Designing a minibinder against the AP-2 sigma subunit

The target is the sigma subunit of AP-2, the adaptor complex that helps select cargo for clathrin-mediated endocytosis.

Target sequence: MIRFILIQNRAGKTRLAKWYMQFDDDEKQKLIEEVHAVVTVRDAKHTNFVEFRNFKIIYRRYAGLYFCICVDVNDNNLAYLEAIHNFVEVLNEYFHNVCELDLVFNFYKVYTVVDEMFLAGEIRETSQTKVLKQLLMLQSLE

The starting binder, 65 residues long: NKKEYLRLKKAVKREARAQAKILMKLAEASGGSEEIEKKVDTKDSQITEAAEEIVDALKEYFDSQ

One part of the target's site runs from Phe95 to Phe105, through loop and helix, and mixes hydrophobic side chains with the acids Glu100 and Asp102. The other is a basic region of strands and loops carrying Arg10, Lys13, Arg15 and Arg61. The binder faces the site with two helices.

Every structure here is a computed model, and every binding outcome is a prediction drawn from those models, not a measurement. Each candidate mutates the binder and is compared with the baseline, the best design so far.

Introducing aspartate in place of Lys38 and histidine in place of Ser45, both on the second helix, is predicted to lower binding. In the baseline, Lys38 rests against the target's Arg10 and Ser45 hydrogen-bonds to its Glu100. The candidate has no reliable modelled pose, and the effects of the two mutations cannot be separated.

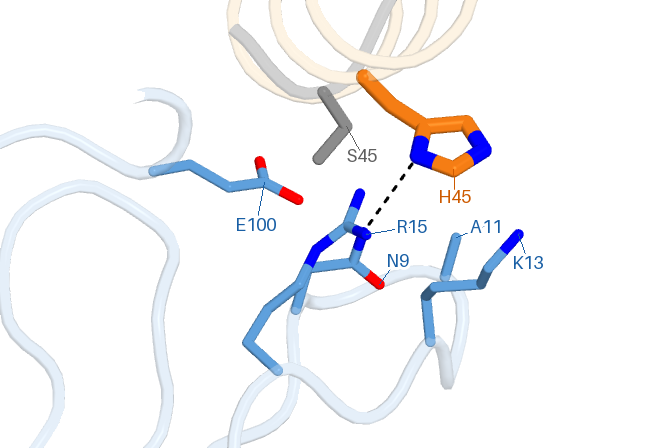
Histidine (orange) in place of Ser45 (gray), with target residues including Asn9 and Glu100 in blue. Dashes in these pictures mark polar contacts in a single prediction; the discussion ignores those that don't recur across predictions.

For the candidate with leucine in place of Ala51, predicted affinity declines sharply. This alanine on the second helix sits against the target's Phe105. The leucine version cannot be placed with confidence, but a likely explanation is that the ring leaves room for a methyl group and little more.

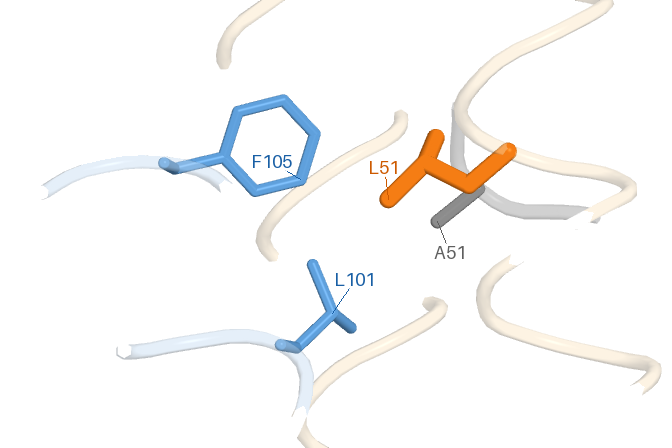
Leucine in place of Ala51, with the target's Leu101 and Phe105.

When aspartate in place of Ala16 and lysine in place of Glu52 enter the baseline, predicted binding falls steeply. Ala16, on the first helix, grazes the target's Leu101, while Glu52 lies against its Val104. No dependable pose emerges. A charge beside a hydrophobic residue could be costly, as could a lysine near the basic region, and either may be responsible.

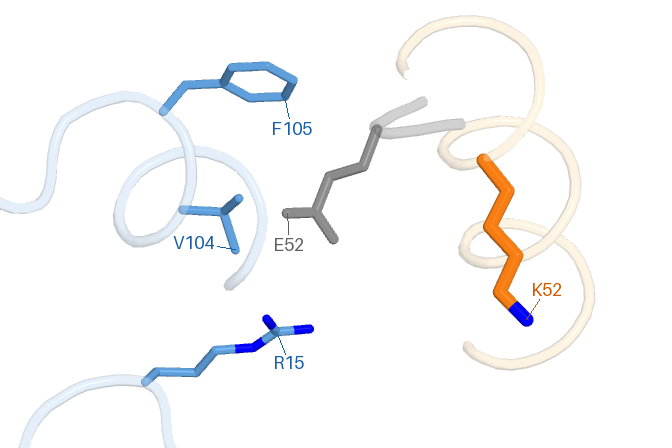
Lysine in place of Glu52, laid onto the baseline pose, with the target's Arg15, Val104 and Phe105.

With tyrosine in place of Glu49, interaction with the target is expected to be disfavoured. The glutamate forms salt bridges from the second helix to the target's Lys13 and Arg15. Where the tyrosine would sit is uncertain, but a neutral ring cannot supply that charge pairing, which probably explains the loss.

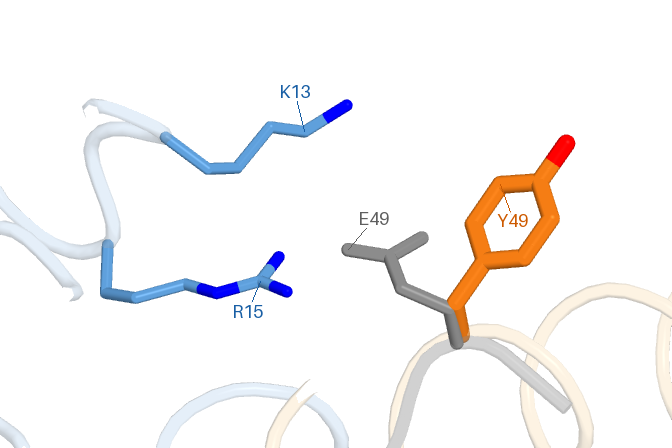
Tyrosine in place of Glu49, with the target's Lys13 and Arg15.

Tryptophan in place of Arg17, together with glutamine in place of Glu37, is expected to weaken the complex. From the first helix, Arg17 pairs with the target's Asp102 and hydrogen-bonds to the backbone of its Phe95 and His96. Glu37 pairs with the target's Arg61. Both mutations remove a matched charge, and the resulting pose is too uncertain to show which matters more.

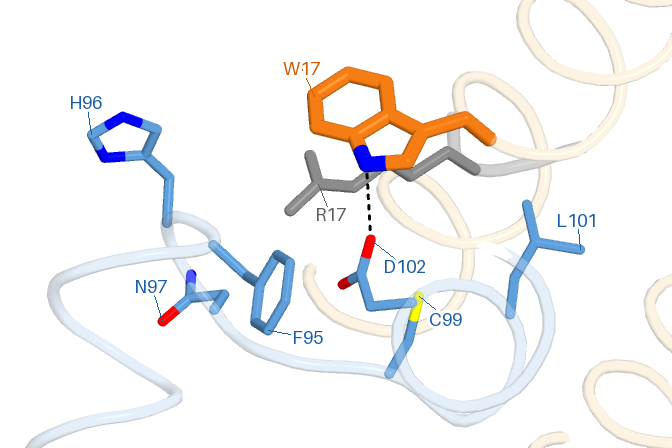
Tryptophan in place of Arg17, with the target's Phe95, His96 and Asp102.

Introducing arginine in place of Lys38 is predicted to leave binding about the same. Arginine leans on the target's Arg10 as lysine does, so either long, basic side chain seems to serve. Elsewhere, the binder's Glu52 gains a salt bridge to the target's Arg15, while its Lys21 loses contact with the target's Asn97. The baseline keeps lysine.

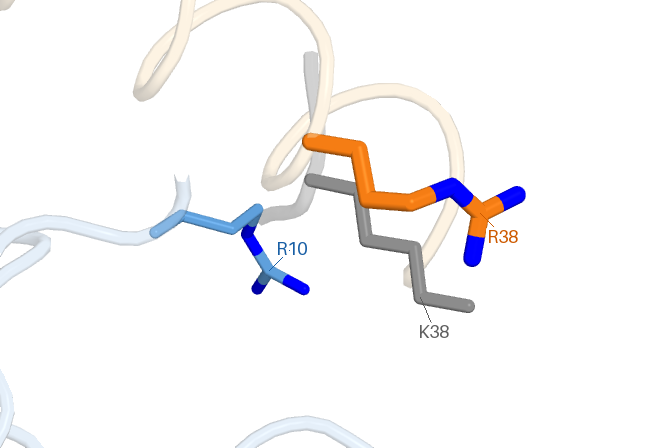
Arginine in place of Lys38, with the target's Arg10.

For the candidate with arginine in place of Thr48 and isoleucine in place of Val55, computed affinity drops a long way. On the second helix, Thr48 nestles among the target's Glu100, Leu101 and Val104, and Val55 meets its Phe105. Both replacements are larger, so crowding is plausible, though there is no trustworthy pose and neither can be singled out.

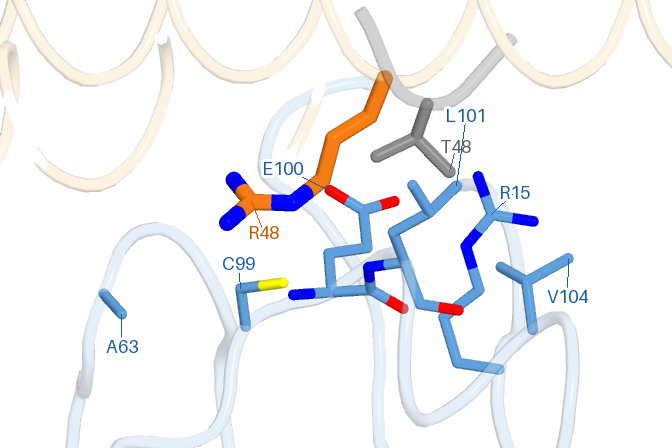
Arginine in place of Thr48, with the target's Glu100, Leu101 and Val104.

When aspartate in place of Glu49 and tyrosine in place of Glu52 are introduced, predicted binding improves. The shorter acid keeps the salt bridges to the target's Lys13 and Arg15. Tyrosine retains the contact with the target's Val104 and also reaches Phe105, while the binder's Thr48 gains a hydrogen bond to the target's Leu101 backbone. An aromatic ring plausibly suits this hydrophobic surface better than an acid, but the credit belongs to the pair, and both join the baseline.

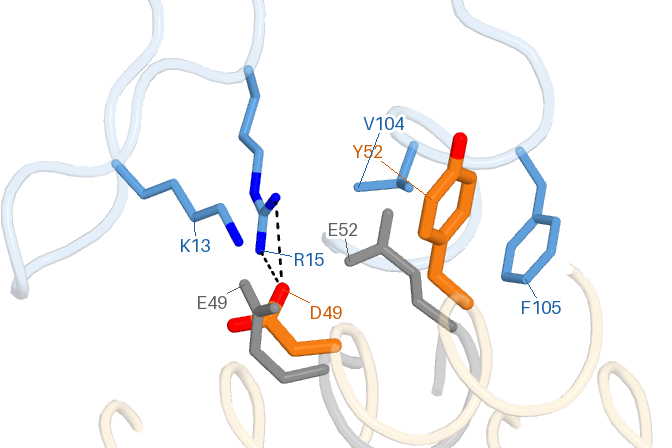
Aspartate in place of Glu49 and tyrosine in place of Glu52, with the target's Lys13, Arg15, Val104 and Phe105.

With valine in place of the binder's Lys13, the modelled interaction is strongly favoured. Both side chains reach from the first helix to the target's Phe105, but valine is compact and uncharged, which probably makes it a better neighbour for the ring. The binder's Lys21 also gains a hydrogen bond to the target's His96 backbone, and its Asp44 is no longer close to the like charge of the target's Glu100. Valine is carried forward.

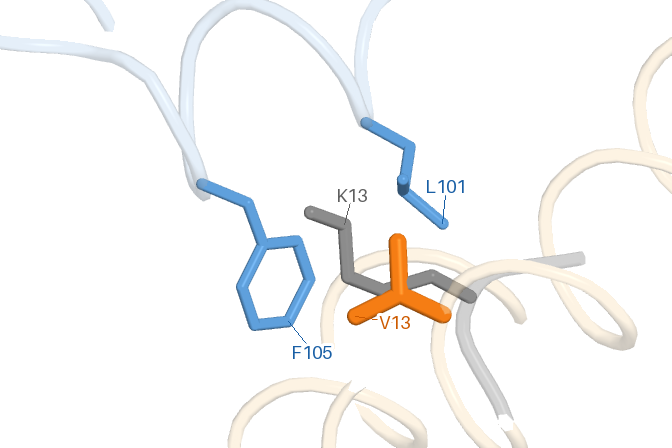
Valine in place of the binder's Lys13, with the target's Leu101 and Phe105.

Methionine in place of Arg17 is expected to weaken the complex greatly. Methionine fits against the target's Cys99, Leu101 and Asp102, but gives up the salt bridge to Asp102 and the backbone hydrogen bonds, which in this baseline go to Phe95 and Asn97. Packing apparently cannot replace those polar contacts, even with the binder's Met24 now touching the target's Asn97.

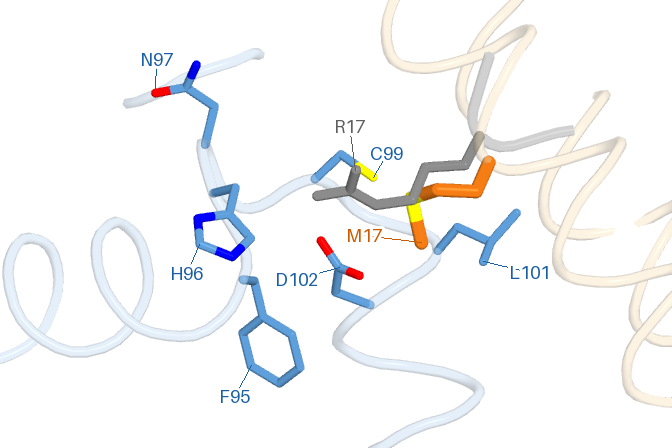
Methionine in place of Arg17, with the target's Phe95, Asn97, Cys99, Leu101 and Asp102.

Introducing tyrosine in place of Thr48 is predicted to lower binding severely. Threonine lies against the target's Glu100, Leu101 and Val104, whereas the tyrosine candidate finds no convincing pose. This time the mutation stands alone, which supports the idea that position 48 has little room for a large side chain.

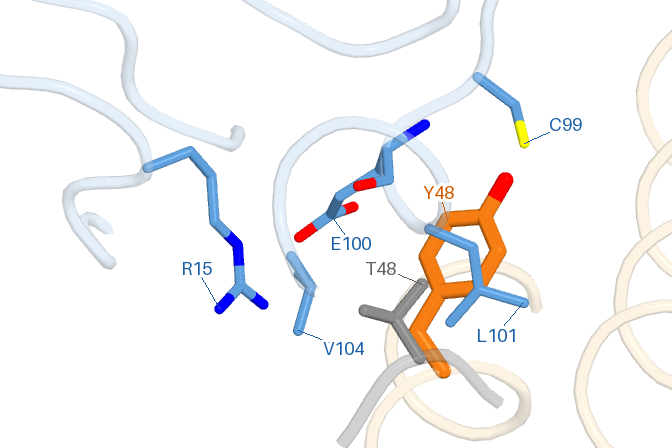
Tyrosine in place of Thr48, with the target's Glu100, Leu101 and Val104.

For the candidate with leucine in place of Val13, predicted affinity declines. Leucine keeps the contact with the target's Phe105 and adds Leu101. However, the binder's Arg17 stops packing against the target's Asp102, and its Asp44 again approaches the target's Glu100. The larger side chain may shift the fit enough to outweigh what it adds.

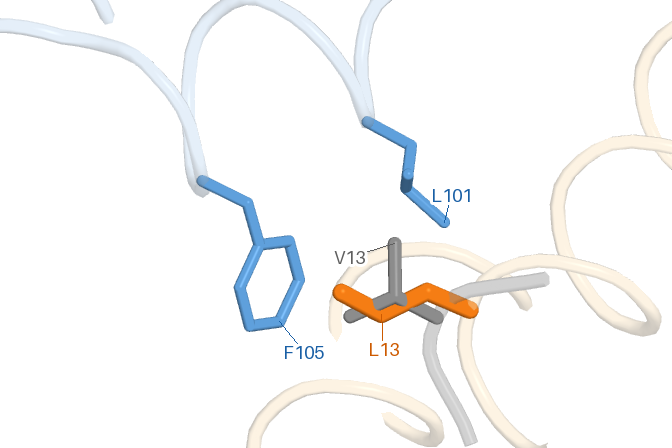
Leucine in place of Val13, with the target's Leu101 and Phe105.

When isoleucine in place of Ala20 is introduced, predicted binding improves. The alanine, on the first helix, only brushes the target's Cys99, while isoleucine settles against Cys99 and Leu101, apparently filling spare hydrophobic space. The gain comes even though the binder's Lys21 loses its bond to the target's His96 and its Asp44 is back near the target's Glu100. Isoleucine joins the baseline.

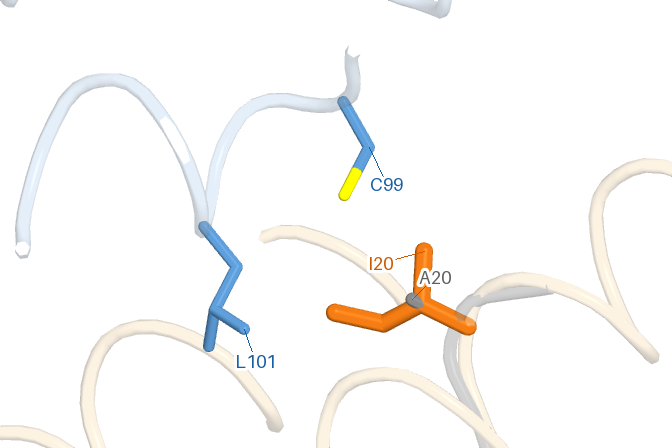
Isoleucine in place of Ala20, with the target's Cys99 and Leu101.

With leucine in place of Ser45, the modelled interaction is strongly disfavoured. In this baseline, the serine hydroxyl hydrogen-bonds to the target's Asn9 and Glu100. Leucine cannot make those bonds and merely skims this largely polar patch. The binder's Arg17, Thr48 and Tyr52 lose some packing too, suggesting that the added bulk disturbs the wider interface.

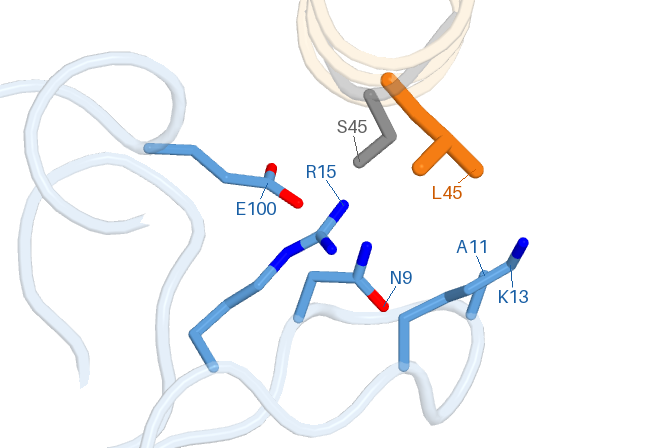
Leucine in place of Ser45, with the target's Asn9, Ala11, Lys13, Arg15 and Glu100.

Phenylalanine in place of Lys38 is expected to make the complex much weaker. Lysine lies along the target's Arg10, and the new candidate has no well-defined pose. Since arginine is tolerated here, a flexible chain with a charged tip may suit better than a rigid ring, although the contacts do not explain so large a loss.

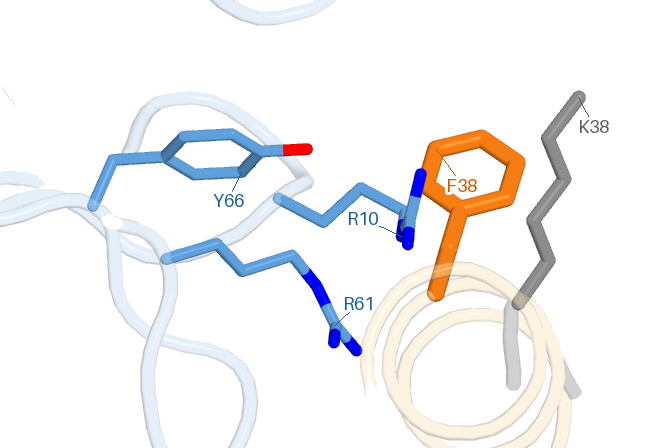
Phenylalanine in place of Lys38, laid onto the baseline pose, with the target's Arg10, Arg61 and Tyr66.

Introducing asparagine in place of Asp41 is predicted to lower binding. This aspartate on the second helix forms salt bridges with the target's Arg10 and Arg61. Asparagine instead touches the target's Gly64 and hydrogen-bonds to its backbone. Because the two side chains are nearly the same size, the missing charge is the likely cause.

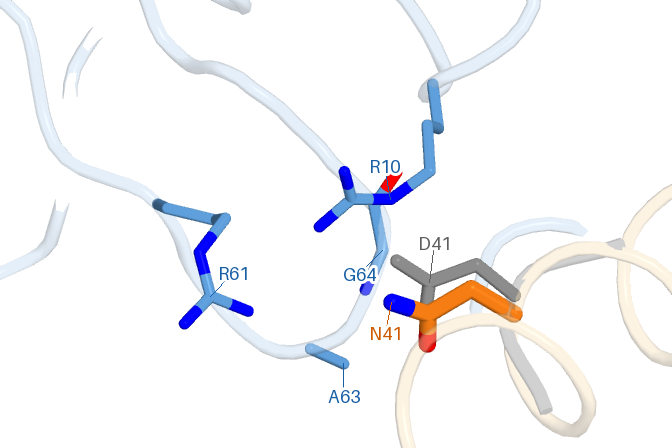
Asparagine in place of Asp41, with the target's Arg10, Arg61 and Gly64.

For the candidate with arginine in place of Asp44, computed affinity declines. Arginine turns the like-charge pairing with the target's Glu100 into a salt bridge and bonds to the backbone of its Gly64. Over on the first helix, though, Arg17, Ile20 and Lys21 lose contacts with the target's Phe95, Cys99 and Asn97, respectively. A local gain seems to cost more elsewhere.

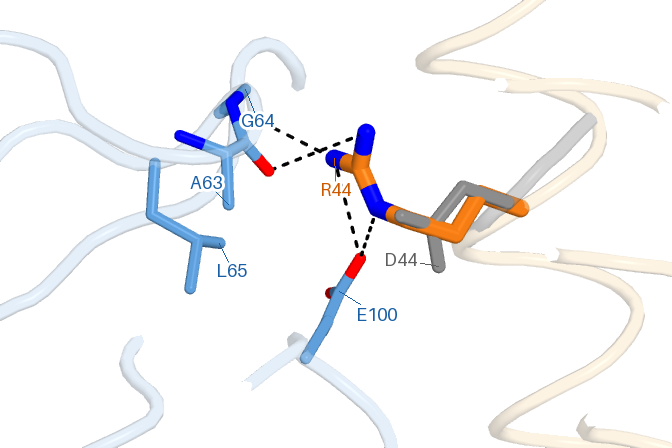
Arginine in place of Asp44, with the target's Gly64 and Glu100.

When valine in place of Asp44 is introduced, predicted binding holds roughly steady. Valine removes the negative charge beside the target's Glu100 and makes only glancing contact with it. That repulsion may therefore be a minor burden, and the baseline keeps aspartate.

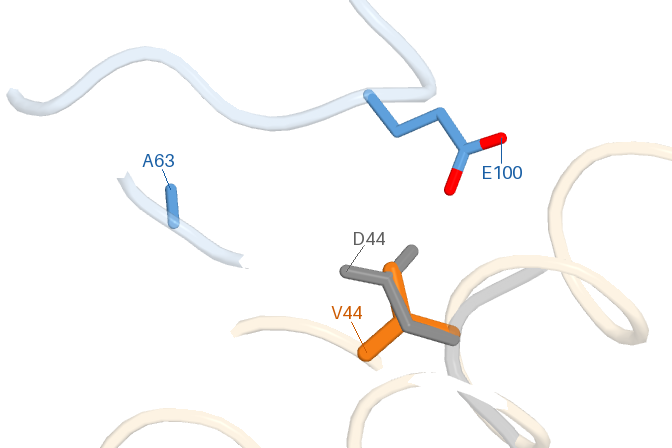
Valine in place of Asp44, with the target's Ala63 and Glu100.

With aspartate in place of Arg17, the interaction is expected to be heavily disfavoured. Arginine bonds to the target's backbone from Phe95 to Asn97, lies against its Leu101 and pairs with its Asp102. The candidate's pose is unresolved, but aspartate cannot donate those hydrogen bonds and would presumably repel Asp102.

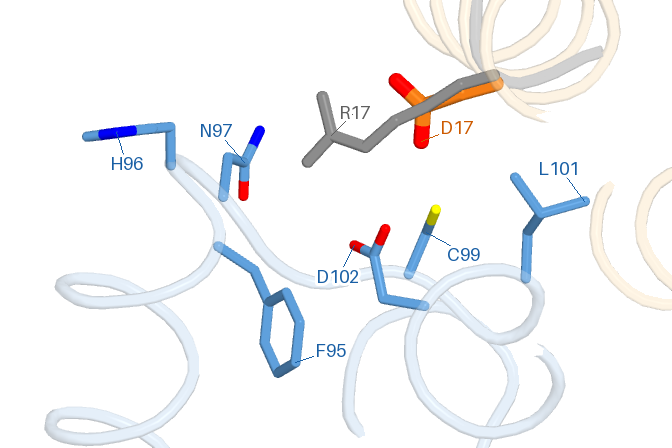
Aspartate in place of Arg17, laid onto the baseline pose, with the target's Phe95, His96, Asn97 and Asp102.

The best design overall carries valine in place of Lys13, isoleucine in place of Ala20, aspartate in place of Glu49 and tyrosine in place of Glu52. It is predicted to bind far better than the start, with a confidently modelled interface.

Final sequence: NKKEYLRLKKAVVREARAQIKILMKLAEASGGSEEIEKKVDTKDSQITDAAYEIVDALKEYFDSQ

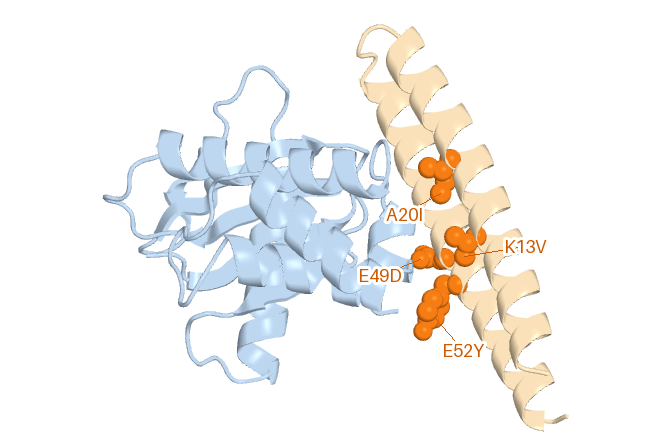
The whole final complex, with the target in pale blue, the binder in pale orange and side chains that differ from the start as orange spheres.

Against the target's Cys99, Leu101, Val104 and Phe105, the predictions favour hydrophobic contact of carefully matched size. On the binder, that means valine at 13, isoleucine at 20, and small residues at 48 and 51, here threonine and alanine. Val55 and Tyr52 complete this surface, though neither position is tested alone.

Around that core, the predictions favour specific polar partners on the binder: arginine at 17 for the target's Asp102 and nearby backbone, serine at 45 for its Asn9 and Glu100, and acids at 41 and 49 for its basic region. Position 38 accepts lysine or arginine, and 44 accepts aspartate or valine. The changes to avoid are extra bulk at 45, 48 or 51, leucine at 13, phenylalanine at 38, the loss of a paired charge, and a new salt bridge, as with arginine at 44, that comes at the expense of the first helix's contacts.